Designing an antibody Fv against a DUF2007 domain-containing protein

A methionine at the end of the last helix marks the binding site on this DUF2007 domain-containing protein, and both antibody chains close around it. The site runs back along that helix and across to the edge of a strand. All structures and binding outcomes here are predictions, with no experimental measurements behind them.

Target sequence: MARKKIFSGSEILAQALQAKLEGAGISSTVKNNIQSSMISGLGTLAGTAVEVFVEEYDMEKAGPVIEAFKMGE

Starting Fv: VH: QVQLVETGGGLVQPGGSLRLSCEASEIFKGFTVYTWVRQAPGKGLEWVSLIYGRDKIALSDSLKGRFTVSRDNSKNTMNLEMNSLRAGDTAVYYCARKTLIIPDLMYVWGQGTTVTVSS VL: AIQLTQSPSSLSASVGDRVTITCQATHDVGDWLNWYQQKPGKAPKLLIYDAENLSTGVPSRFSGSGFGTTFTFTISSLQPEDIATYFCHQLYMHQSIFGPGTKVEIK

Here is the predicted structure of the unmutated complex.
């Protein structure tokens, strides 16, 4: 199983990108990189990178979708 | 080994016009983003315009009305029309192309063409 | 419009030193931030794309990280051939914007 990370960033941008991929018939998954929580006064939660993945076999189809999304489409 | 070659630079008086062309050594059938970027002597890089996909165009806000950009897919060229040139337009003008080459993304840059606006 | 700043504007370091450059964006750009190297009289060369990915053929001493508005570029062990100006760059929302550059010199 070969999945490729195509995005890392805010949840809002990740969800918007997934919607564009879905509209183009491309399956995607997300991983939330929740790294920390408050533990005994050393809590460090500045923000969580959300990673978006597609199957390697979909990369050729996904590329134009991702680039158009970057342009505001 | 794709090469981009810019042509059309030269010396021009203020208020004059020039047309720059960027030609790729091979026709590329996939999705591309072509960009014009300029660099004034001793300064940083400033984007001028881009064309992405088949015909979507964006220009830097400060250059709208004076510059236009177009692409001729049959000739595999991108053109920059520059009008009402000013001393501040003096720069090396680079063409760059981004392609989607699996497994990674590549940018290719030309050598640049020099535009000098001087009386 | 999105603007990029870089820190520091210039630096001088010894061969073998770790060099770090920071790029700040005025708006969230996800991880769509690139790093270029430019030597005098030459076109820029892409080193890092999409925050952390090494362009083909680029030495592993170069790395990048970050997302959102804050990005870091690192040379783990500075070499004499790394004397150049380094630019961050983003292509997002119809804009191809470059940072002002960081000039790296050898002591």
């Amino acid at each position: 199983m070969a999945r490729k990370k195509i995005f890392s960033g805010s949840e809002i941008l990740a969800q918007a990108l997934q919607a564009k991929l879905e509209g183009a018939g491309i399956s995607s998954t997300v991983k939330n990189n929740i790294q920390s929580s408050m533990i005994s006064g050393l809590g460090t939660l500045a923000g969580t990178a959300v990673e978006v993945f597609v199957e390697e076999y979909d990369m050729e189809k996904a590329g134009p979708v991702i680039e158009a999304f970057k342009m505001g489409e | 080994q794709v090469q981009l070659v810019e042509t059309g630079g030269g010396l021009v008086q203020p208020g004059g016009s020039l047309r720059l062309s960027c030609e790729a050594s091979e026709i590329f059938k996939g999705f591309t983003v072509y960009t014009w970027v300029r660099q004034a002597p001793g300064k940083g890089l400033e984007w001028v315009s881009l064309i992405y996909g088949r015909d979507k165009i964006a220009l830097s806000d400060s250059l709208k009305g004076r510059f236009t950009v177009s692409r001729d897919n049959s000739k595999n060229t991108m053109n920059l029309e520059m009008n009402s040139l000013r001393a501040g337009d003096t720069a090396v003008y680079y063409c760059a192309r981004k392609t989607l080459i699996i497994p990674d993304l590549m940018y290719v840059w030309g050598q640049g063409t020099t535009v000098t606006v001087s009386s | 419009a999105i603007q990029l700043t870089q820190s520091p504007s210039s630096l001088s370091a010894s061969v073998g030193d770790r060099v770090t450059i920071t790029c700040q964006a005025t708006h969230d750009v996800g991880d769509w931030l690139n790093w270029y190297q430019q030597k005098p009289g030459k076109a820029p060369k892409l080193l890092i794309y999409d925050a952390e990915n090494l362009s083909t053929g680029v030495p592993s001493r170069f790395s990048g990280s970050g997302f959102g508005t804050t990005f870091t570029f690192t040379i783990s062990s500075l070499q004499p051939e790394d004397i150049a100006t380094y630019f961050c760059h983003q292509l997002y929302m119809h804009q191809s914007i470059f940072g002002p550059g960081t000039k790296v010199e050898i002591k």

Residues are numbered sequentially along each chain, not by an antibody scheme, and binder residues are labelled heavy or light. At the start, the heavy chain lies along the target from Met59 to Glu73. The light chain meets the target strand around Ser8 and the helix end at Lys70 and Met71. This design is the first running best.

1. Light histidine 94, which rests against target Met71 and hydrogen bonds to its backbone, changes to arginine. Predicted affinity increases relative to the running best, and the mutation is carried forward. The arginine stays against the methionine without that bond, while heavy Lys56 reaches target Glu73 and light Phe67 reaches target Gln35. A positive charge may suit the target's acidic tail, though the arginine forms no salt bridge.

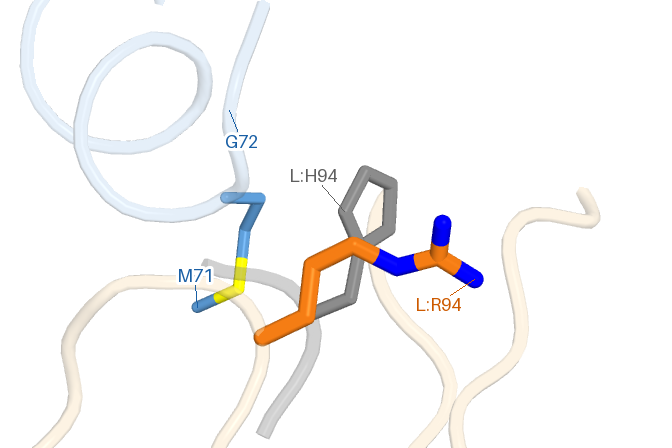
Light histidine 94 to arginine, with the old side chain in gray, the new one in orange, and target Met71 and Gly72 in blue. Here and below, any dashes link polar atoms that lie close in one sampled model; the text counts only contacts that most of the models share.

2. Light Tyr92 lies against target Lys70. If we mutate tyrosine 92 to methionine, what we see is steady predicted binding, and the running best stands. The methionine only grazes the lysine, and light Trp32 picks up target Leu17. The aromatic ring appears dispensable at this stage.

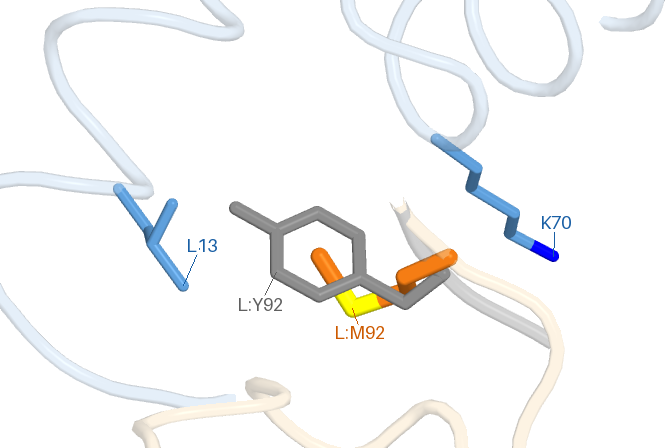
Light tyrosine 92 to methionine, beside target Leu13 and Lys70.

3. Heavy Leu100 covers Gly63, Pro64 and Glu67 on the target helix. Changing leucine 100 to serine is expected to leave the binder about as potent as the running best, and is not kept. Serine reaches only target Gly63, but heavy Phe31 gains target Ala68 and Met71, which may offset the lost hydrophobic contact.

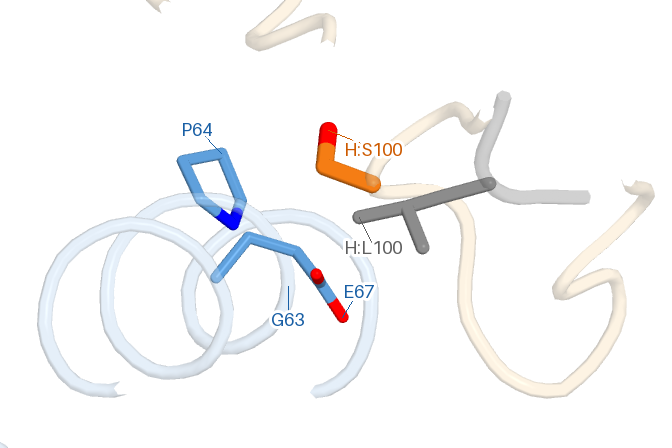
Heavy leucine 100 to serine, with target Gly63, Pro64 and Glu67.

4. Light Asp28 hydrogen bonds to target Ser10 and touches target Leu13. Within the binder, the aspartate 28 to tryptophan change greatly decreases predicted affinity. The indole spreads over target Gly9, Ser10 and Ala49 without the hydrogen bond. Light Phe67 loses target Gly9 and Ala49, and light Asp31 loses target Phe7, so the large ring probably takes space its neighbours already use.

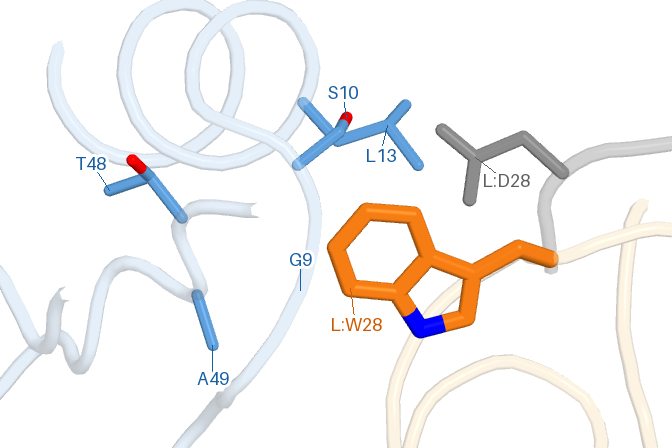
Light aspartate 28 to tryptophan, among target Gly9, Ser10, Leu13, Thr48 and Ala49.

5. This variant combines heavy tyrosine 52 to leucine, light glutamate 52 to tyrosine and light methionine 93 to aspartate. Heavy Tyr52 touches target Met71 and hydrogen bonds to target Glu73, light Glu52 forms a salt bridge with target Lys5, and light Met93 pairs backbones with target Lys70. Given these mutations, predicted binding drops sharply. The pose shifts, the leucine meets target Glu67, Ala68 and Met71, and the backbone pairing survives. Losing the salt bridge and the tyrosine's hydrogen bond may contribute, but no single mutation can be blamed.

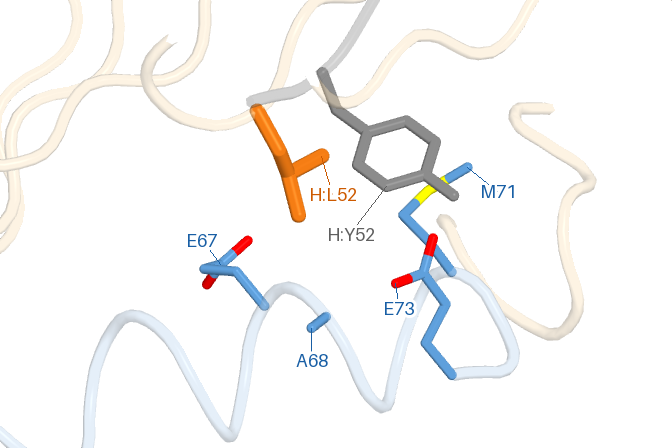
Heavy tyrosine 52 to leucine, with target Glu67, Ala68, Met71 and Glu73.

6. Light Asp31 sits against target Phe7 and Ser8, bonding to the serine's backbone through both its own backbone and its side chain. Binding is modelled for aspartate 31 to asparagine, which hurts it. Asparagine preserves the packing and the backbone pairing but loses the side-chain bond. Since the shapes are so similar, the carboxylate's strength as a hydrogen bond acceptor is probably what matters.

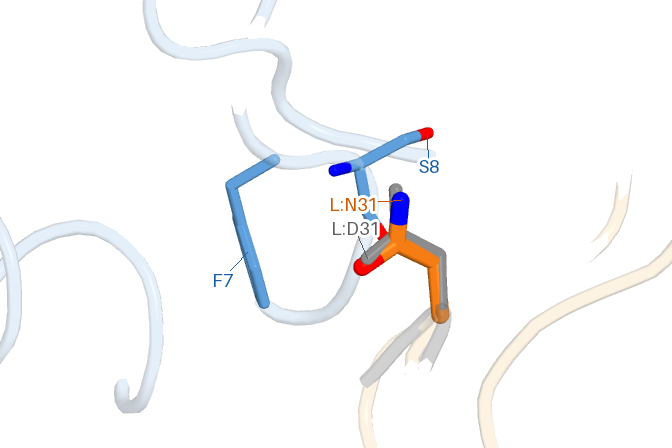
Light aspartate 31 to asparagine, next to target Phe7 and Ser8.

7. Light glycine 30, in faint contact with target Phe7, Ser8 and Leu13, changes to tyrosine. Computed affinity falls far below that of the running best. The ring lies against target Phe7, Gly9 and Leu13, but light Asp28 loses its bond to target Ser10, light Asp31 leaves target Phe7, and heavy Leu100 leaves target Glu67. Glycine likely lets this loop approach the strand closely.

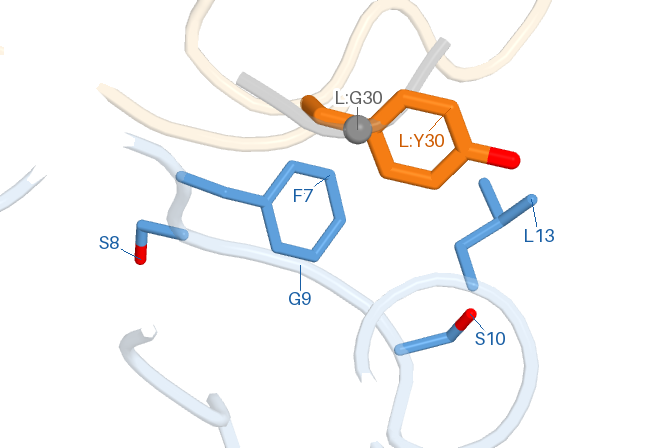
Light glycine 30 to tyrosine, with target Phe7, Ser8, Gly9, Ser10 and Leu13.

8. Heavy Tyr52 contacts target Met71 and Glu73, light Tyr92 target Lys70, and light Arg94 target Met71. If we introduce heavy tyrosine 52 to methionine, light tyrosine 92 to glutamine and light arginine 94 to valine, we see much looser predicted binding. Each new residue still touches the helix, and the valine adds a backbone bond with target Met71. Light Asp31 gains a salt bridge to target Lys5, but the hydrogen bond to target Glu73 goes, as does light Asp50's bridge to target Lys70. The mutations' effects cannot be separated.

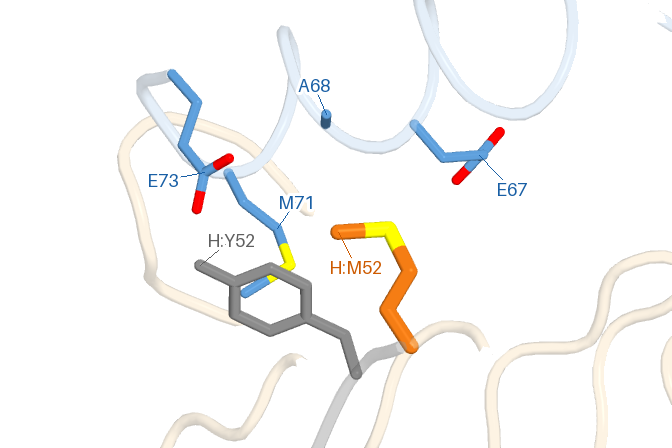
Heavy tyrosine 52 to methionine, near target Glu67, Ala68, Met71 and Glu73.

9. Heavy Phe31 touches target Glu67, heavy Leu50 skims target Met71, and heavy Ile102 meets target Met59. Together, phenylalanine 31 to leucine, leucine 50 to valine and isoleucine 102 to valine are predicted to render the binder less potent. Heavy Leu31 now meets target Pro64 and heavy Val102 target Glu60, while heavy Val50 has no lasting contact and heavy Lys56 leaves target Glu73. All the replacements are smaller and may collectively fill the interface less well.

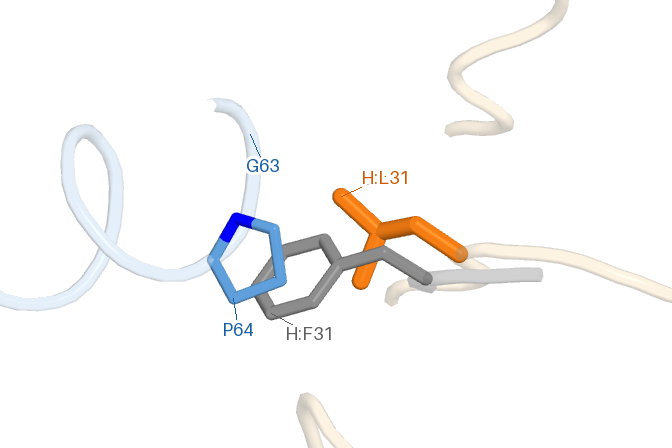
Heavy phenylalanine 31 to leucine by target Gly63 and Pro64, with the old binder laid onto the new pose.

10. Light Arg94 leans on target Met71. The arginine 94 to tyrosine change decreases the binder's modelled affinity. Tyrosine keeps that contact and adds a hydrogen bond to target Glu73, and heavy Tyr52 gains target Glu67 and Ala68, although light Phe67 loses target Gln35. These contacts do not explain the decline; the missing positive charge might.

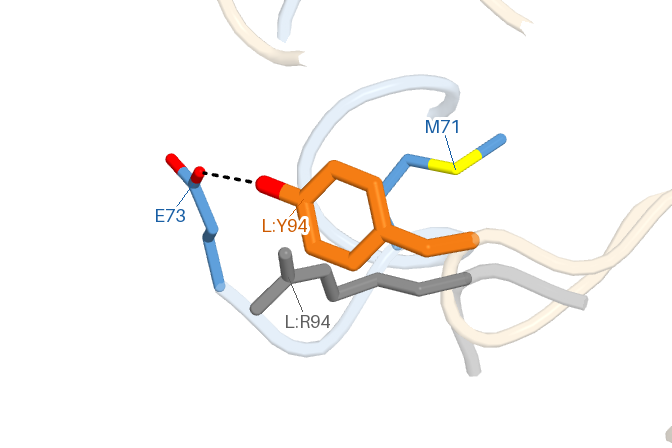
Light arginine 94 to tyrosine, beside target Met71 and Glu73.

11. The heavy chain takes arginine 54 to lysine, isoleucine 101 to arginine and isoleucine 102 to tryptophan. Of the old residues, only heavy Ile102 consistently touches the target, at Met59. Given these mutations, predicted binding rises, and all three enter the running best. The tryptophan spans target Lys4, Glu56 and Met59, the new arginine brushes target Glu60, and the new lysine stays clear. Heavy Leu50 gains target Met71 and light Trp32 gains target Ile66, while light Asp50 loses its bridge to target Lys70. The broad indole is a plausible contributor, but no variant isolates it.

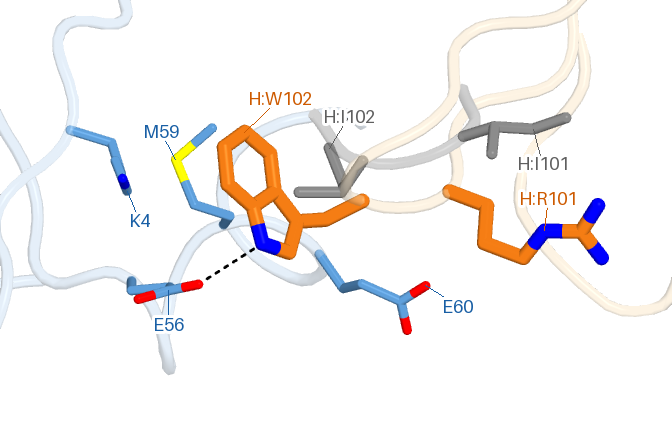
Heavy isoleucine 102 to tryptophan and isoleucine 101 to arginine, with target Lys4, Glu56, Met59 and Glu60.

12. Heavy Tyr52 still touches target Met71 and hydrogen bonds to target Glu73. Binding is computed for tyrosine 52 to threonine, which weakens it. Threonine keeps both interactions, so the cause may lie nearby. Heavy Lys56 loses its salt bridge to target Glu73, heavy Leu50 leaves target Met71, and light Asp50 regains target Lys70 while approaching the like charge of target Glu67.

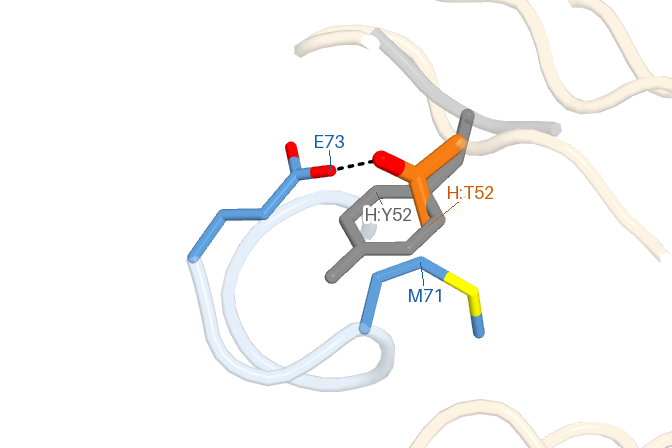
Heavy tyrosine 52 to threonine by target Met71 and Glu73, with the old binder superposed on the new pose.

13. Light tyrosine 92, lying against target Lys70, changes to arginine. Predicted affinity decreases relative to the running best. The new arginine makes only glancing contact with target Leu13 and Lys70, light Arg94 loses a backbone bond it now makes with that lysine, and light Trp32 leaves target Ile66. As methionine is tolerated here in variant 2, positive charge near the lysine is a likelier problem than loss of the ring.

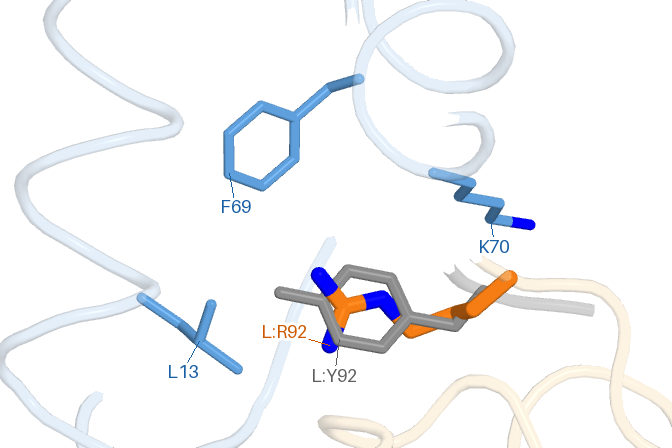
Light tyrosine 92 to arginine, with target Leu13, Phe69 and Lys70.

14. Heavy Tyr52 reaches target Met71 and Glu73. If we mutate tyrosine 52 to glycine, we see roughly steady predicted binding, and the tyrosine stays. Glycine makes no persistent contact, light Leu91 leaves target Met71, and light Tyr92 trades target Lys70 for Phe69. The heavy-chain ring thus seems inessential, and the direct contacts do not explain why glycine fares better than threonine.

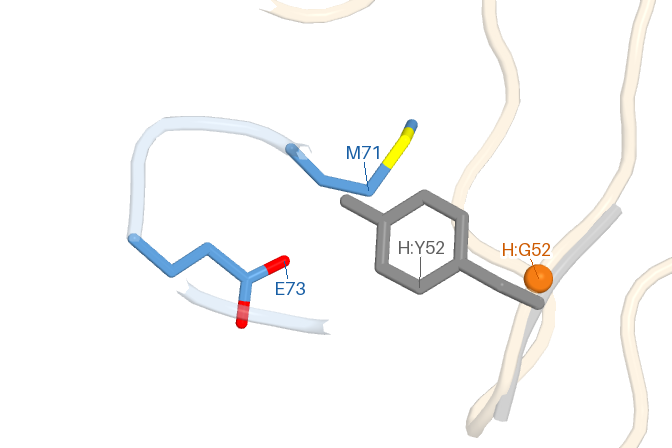
Heavy tyrosine 52 to glycine, next to target Met71 and Glu73.

15. This variant joins heavy tyrosine 52 to threonine, heavy alanine 58 to serine and light tyrosine 92 to methionine. The heavy tyrosine contacts target Met71 and Glu73, the light one target Lys70, and the alanine is off the interface. The set is expected to render the binder less potent than the running best. Threonine and methionine scarcely reach the target, and serine remains away from it. Heavy Leu50 and Lys56 lose contacts as in variant 12, suggesting that the threonine could account for the decline.

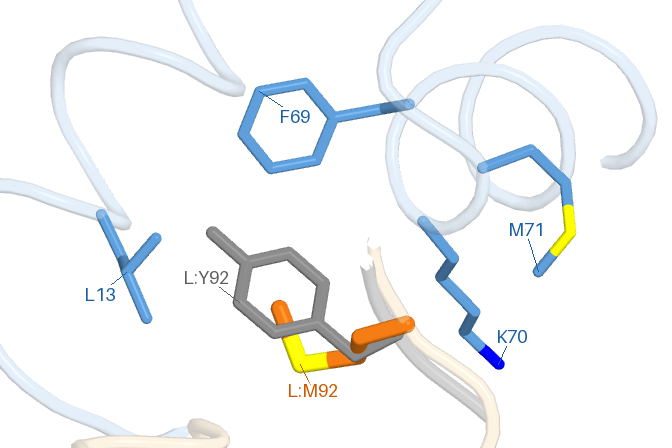
Light tyrosine 92 to methionine, among target Leu13, Phe69, Lys70 and Met71.

16. Light Arg94 touches target Met71 and pairs backbones with target Lys70. The arginine 94 to proline change greatly decreases computed affinity. Proline keeps the methionine contact but has no amide hydrogen to donate, and the backbone bond disappears. Its rigid ring may also distort the fit, since heavy Leu50 leaves target Met71 and light Trp32 leaves target Ile66.

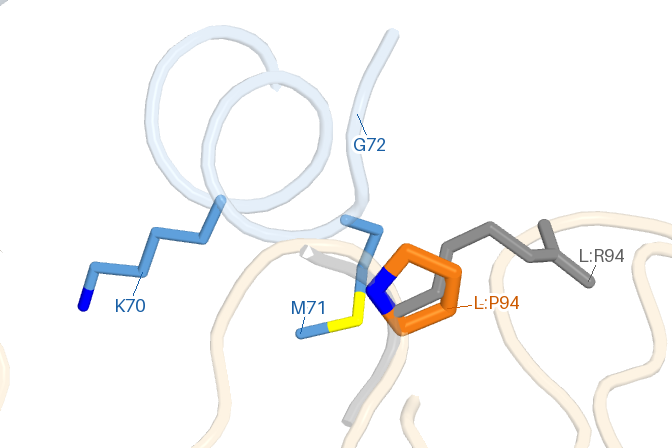
Light arginine 94 to proline, with target Lys70, Met71 and Gly72.

17. Heavy Val33 only just reaches target Glu67. Given valine 33 to arginine, predicted binding rises, and the mutation is kept. The arginine forms a salt bridge with that glutamate, joining heavy Lys98. Heavy Leu100 gives up its contact there, while light Tyr92 gains target Leu13 and Phe69. A long, positive side chain probably suits this acidic spot better than a short hydrophobic one.

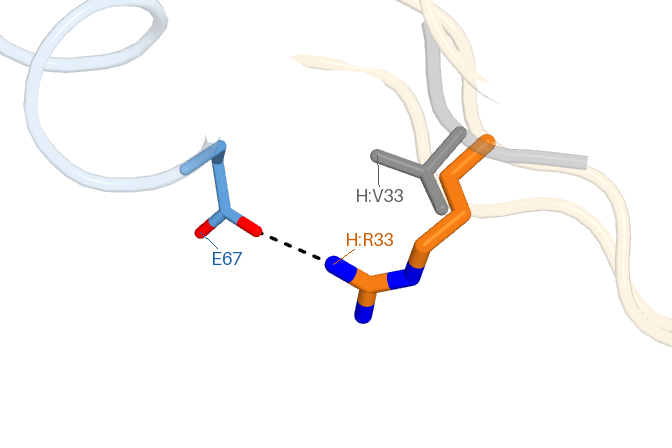
Heavy valine 33 to arginine, beside target Glu67.

Variant 17 is the best design overall and is predicted to bind far better than the start. It carries light histidine 94 to arginine and, on the heavy chain, valine 33 to arginine, arginine 54 to lysine, isoleucine 101 to arginine and isoleucine 102 to tryptophan.

Final Fv: VH: QVQLVETGGGLVQPGGSLRLSCEASEIFKGFTRYTWVRQAPGKGLEWVSLIYGKDKIALSDSLKGRFTVSRDNSKNTMNLEMNSLRAGDTAVYYCARKTLRWPDLMYVWGQGTTVTVSS VL: AIQLTQSPSSLSASVGDRVTITCQATHDVGDWLNWYQQKPGKAPKLLIYDAENLSTGVPSRFSGSGFGTTFTFTISSLQPEDIATYFCHQLYMRQSIFGPGTKVEIK

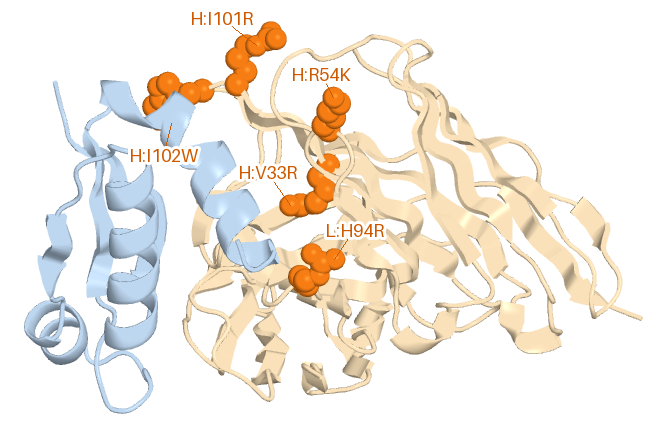
The whole final complex, with the target in pale blue, the binder in pale orange, and side chains that differ from the start as orange spheres.

Along the target's helix and tail, the predictions favor positive side chains facing the glutamates: heavy Arg33 and Lys98 at target Glu67, and heavy Lys56 at target Glu73. Target Met71 is surrounded by heavy Leu50 and Tyr52 and light Leu91 and Arg94, with arginine preferred over histidine or tyrosine at the last position. Large aromatics cover the broader surfaces, with light Trp32 spanning strand and helix, and heavy Trp102, favored as part of a set, over target Met59.

At the target strand, the predictions favor a compact light-chain loop, with Asp28 bonding to target Ser10, Asp31 bonding to target Ser8, and glycine at position 30. Light Glu52 supplies a negative partner for target Lys5. There is more freedom elsewhere: serine at heavy 100, glycine at heavy 52 and methionine at light 92 are each tolerated.

The predictions argue most strongly against bulky rings at light 28 or 30 and proline at light 94, where the backbone pairs with target Lys70. They also disfavor asparagine at light 31, arginine at light 92, threonine at heavy 52, and shrinking several of the heavy chain's hydrophobic side chains at once.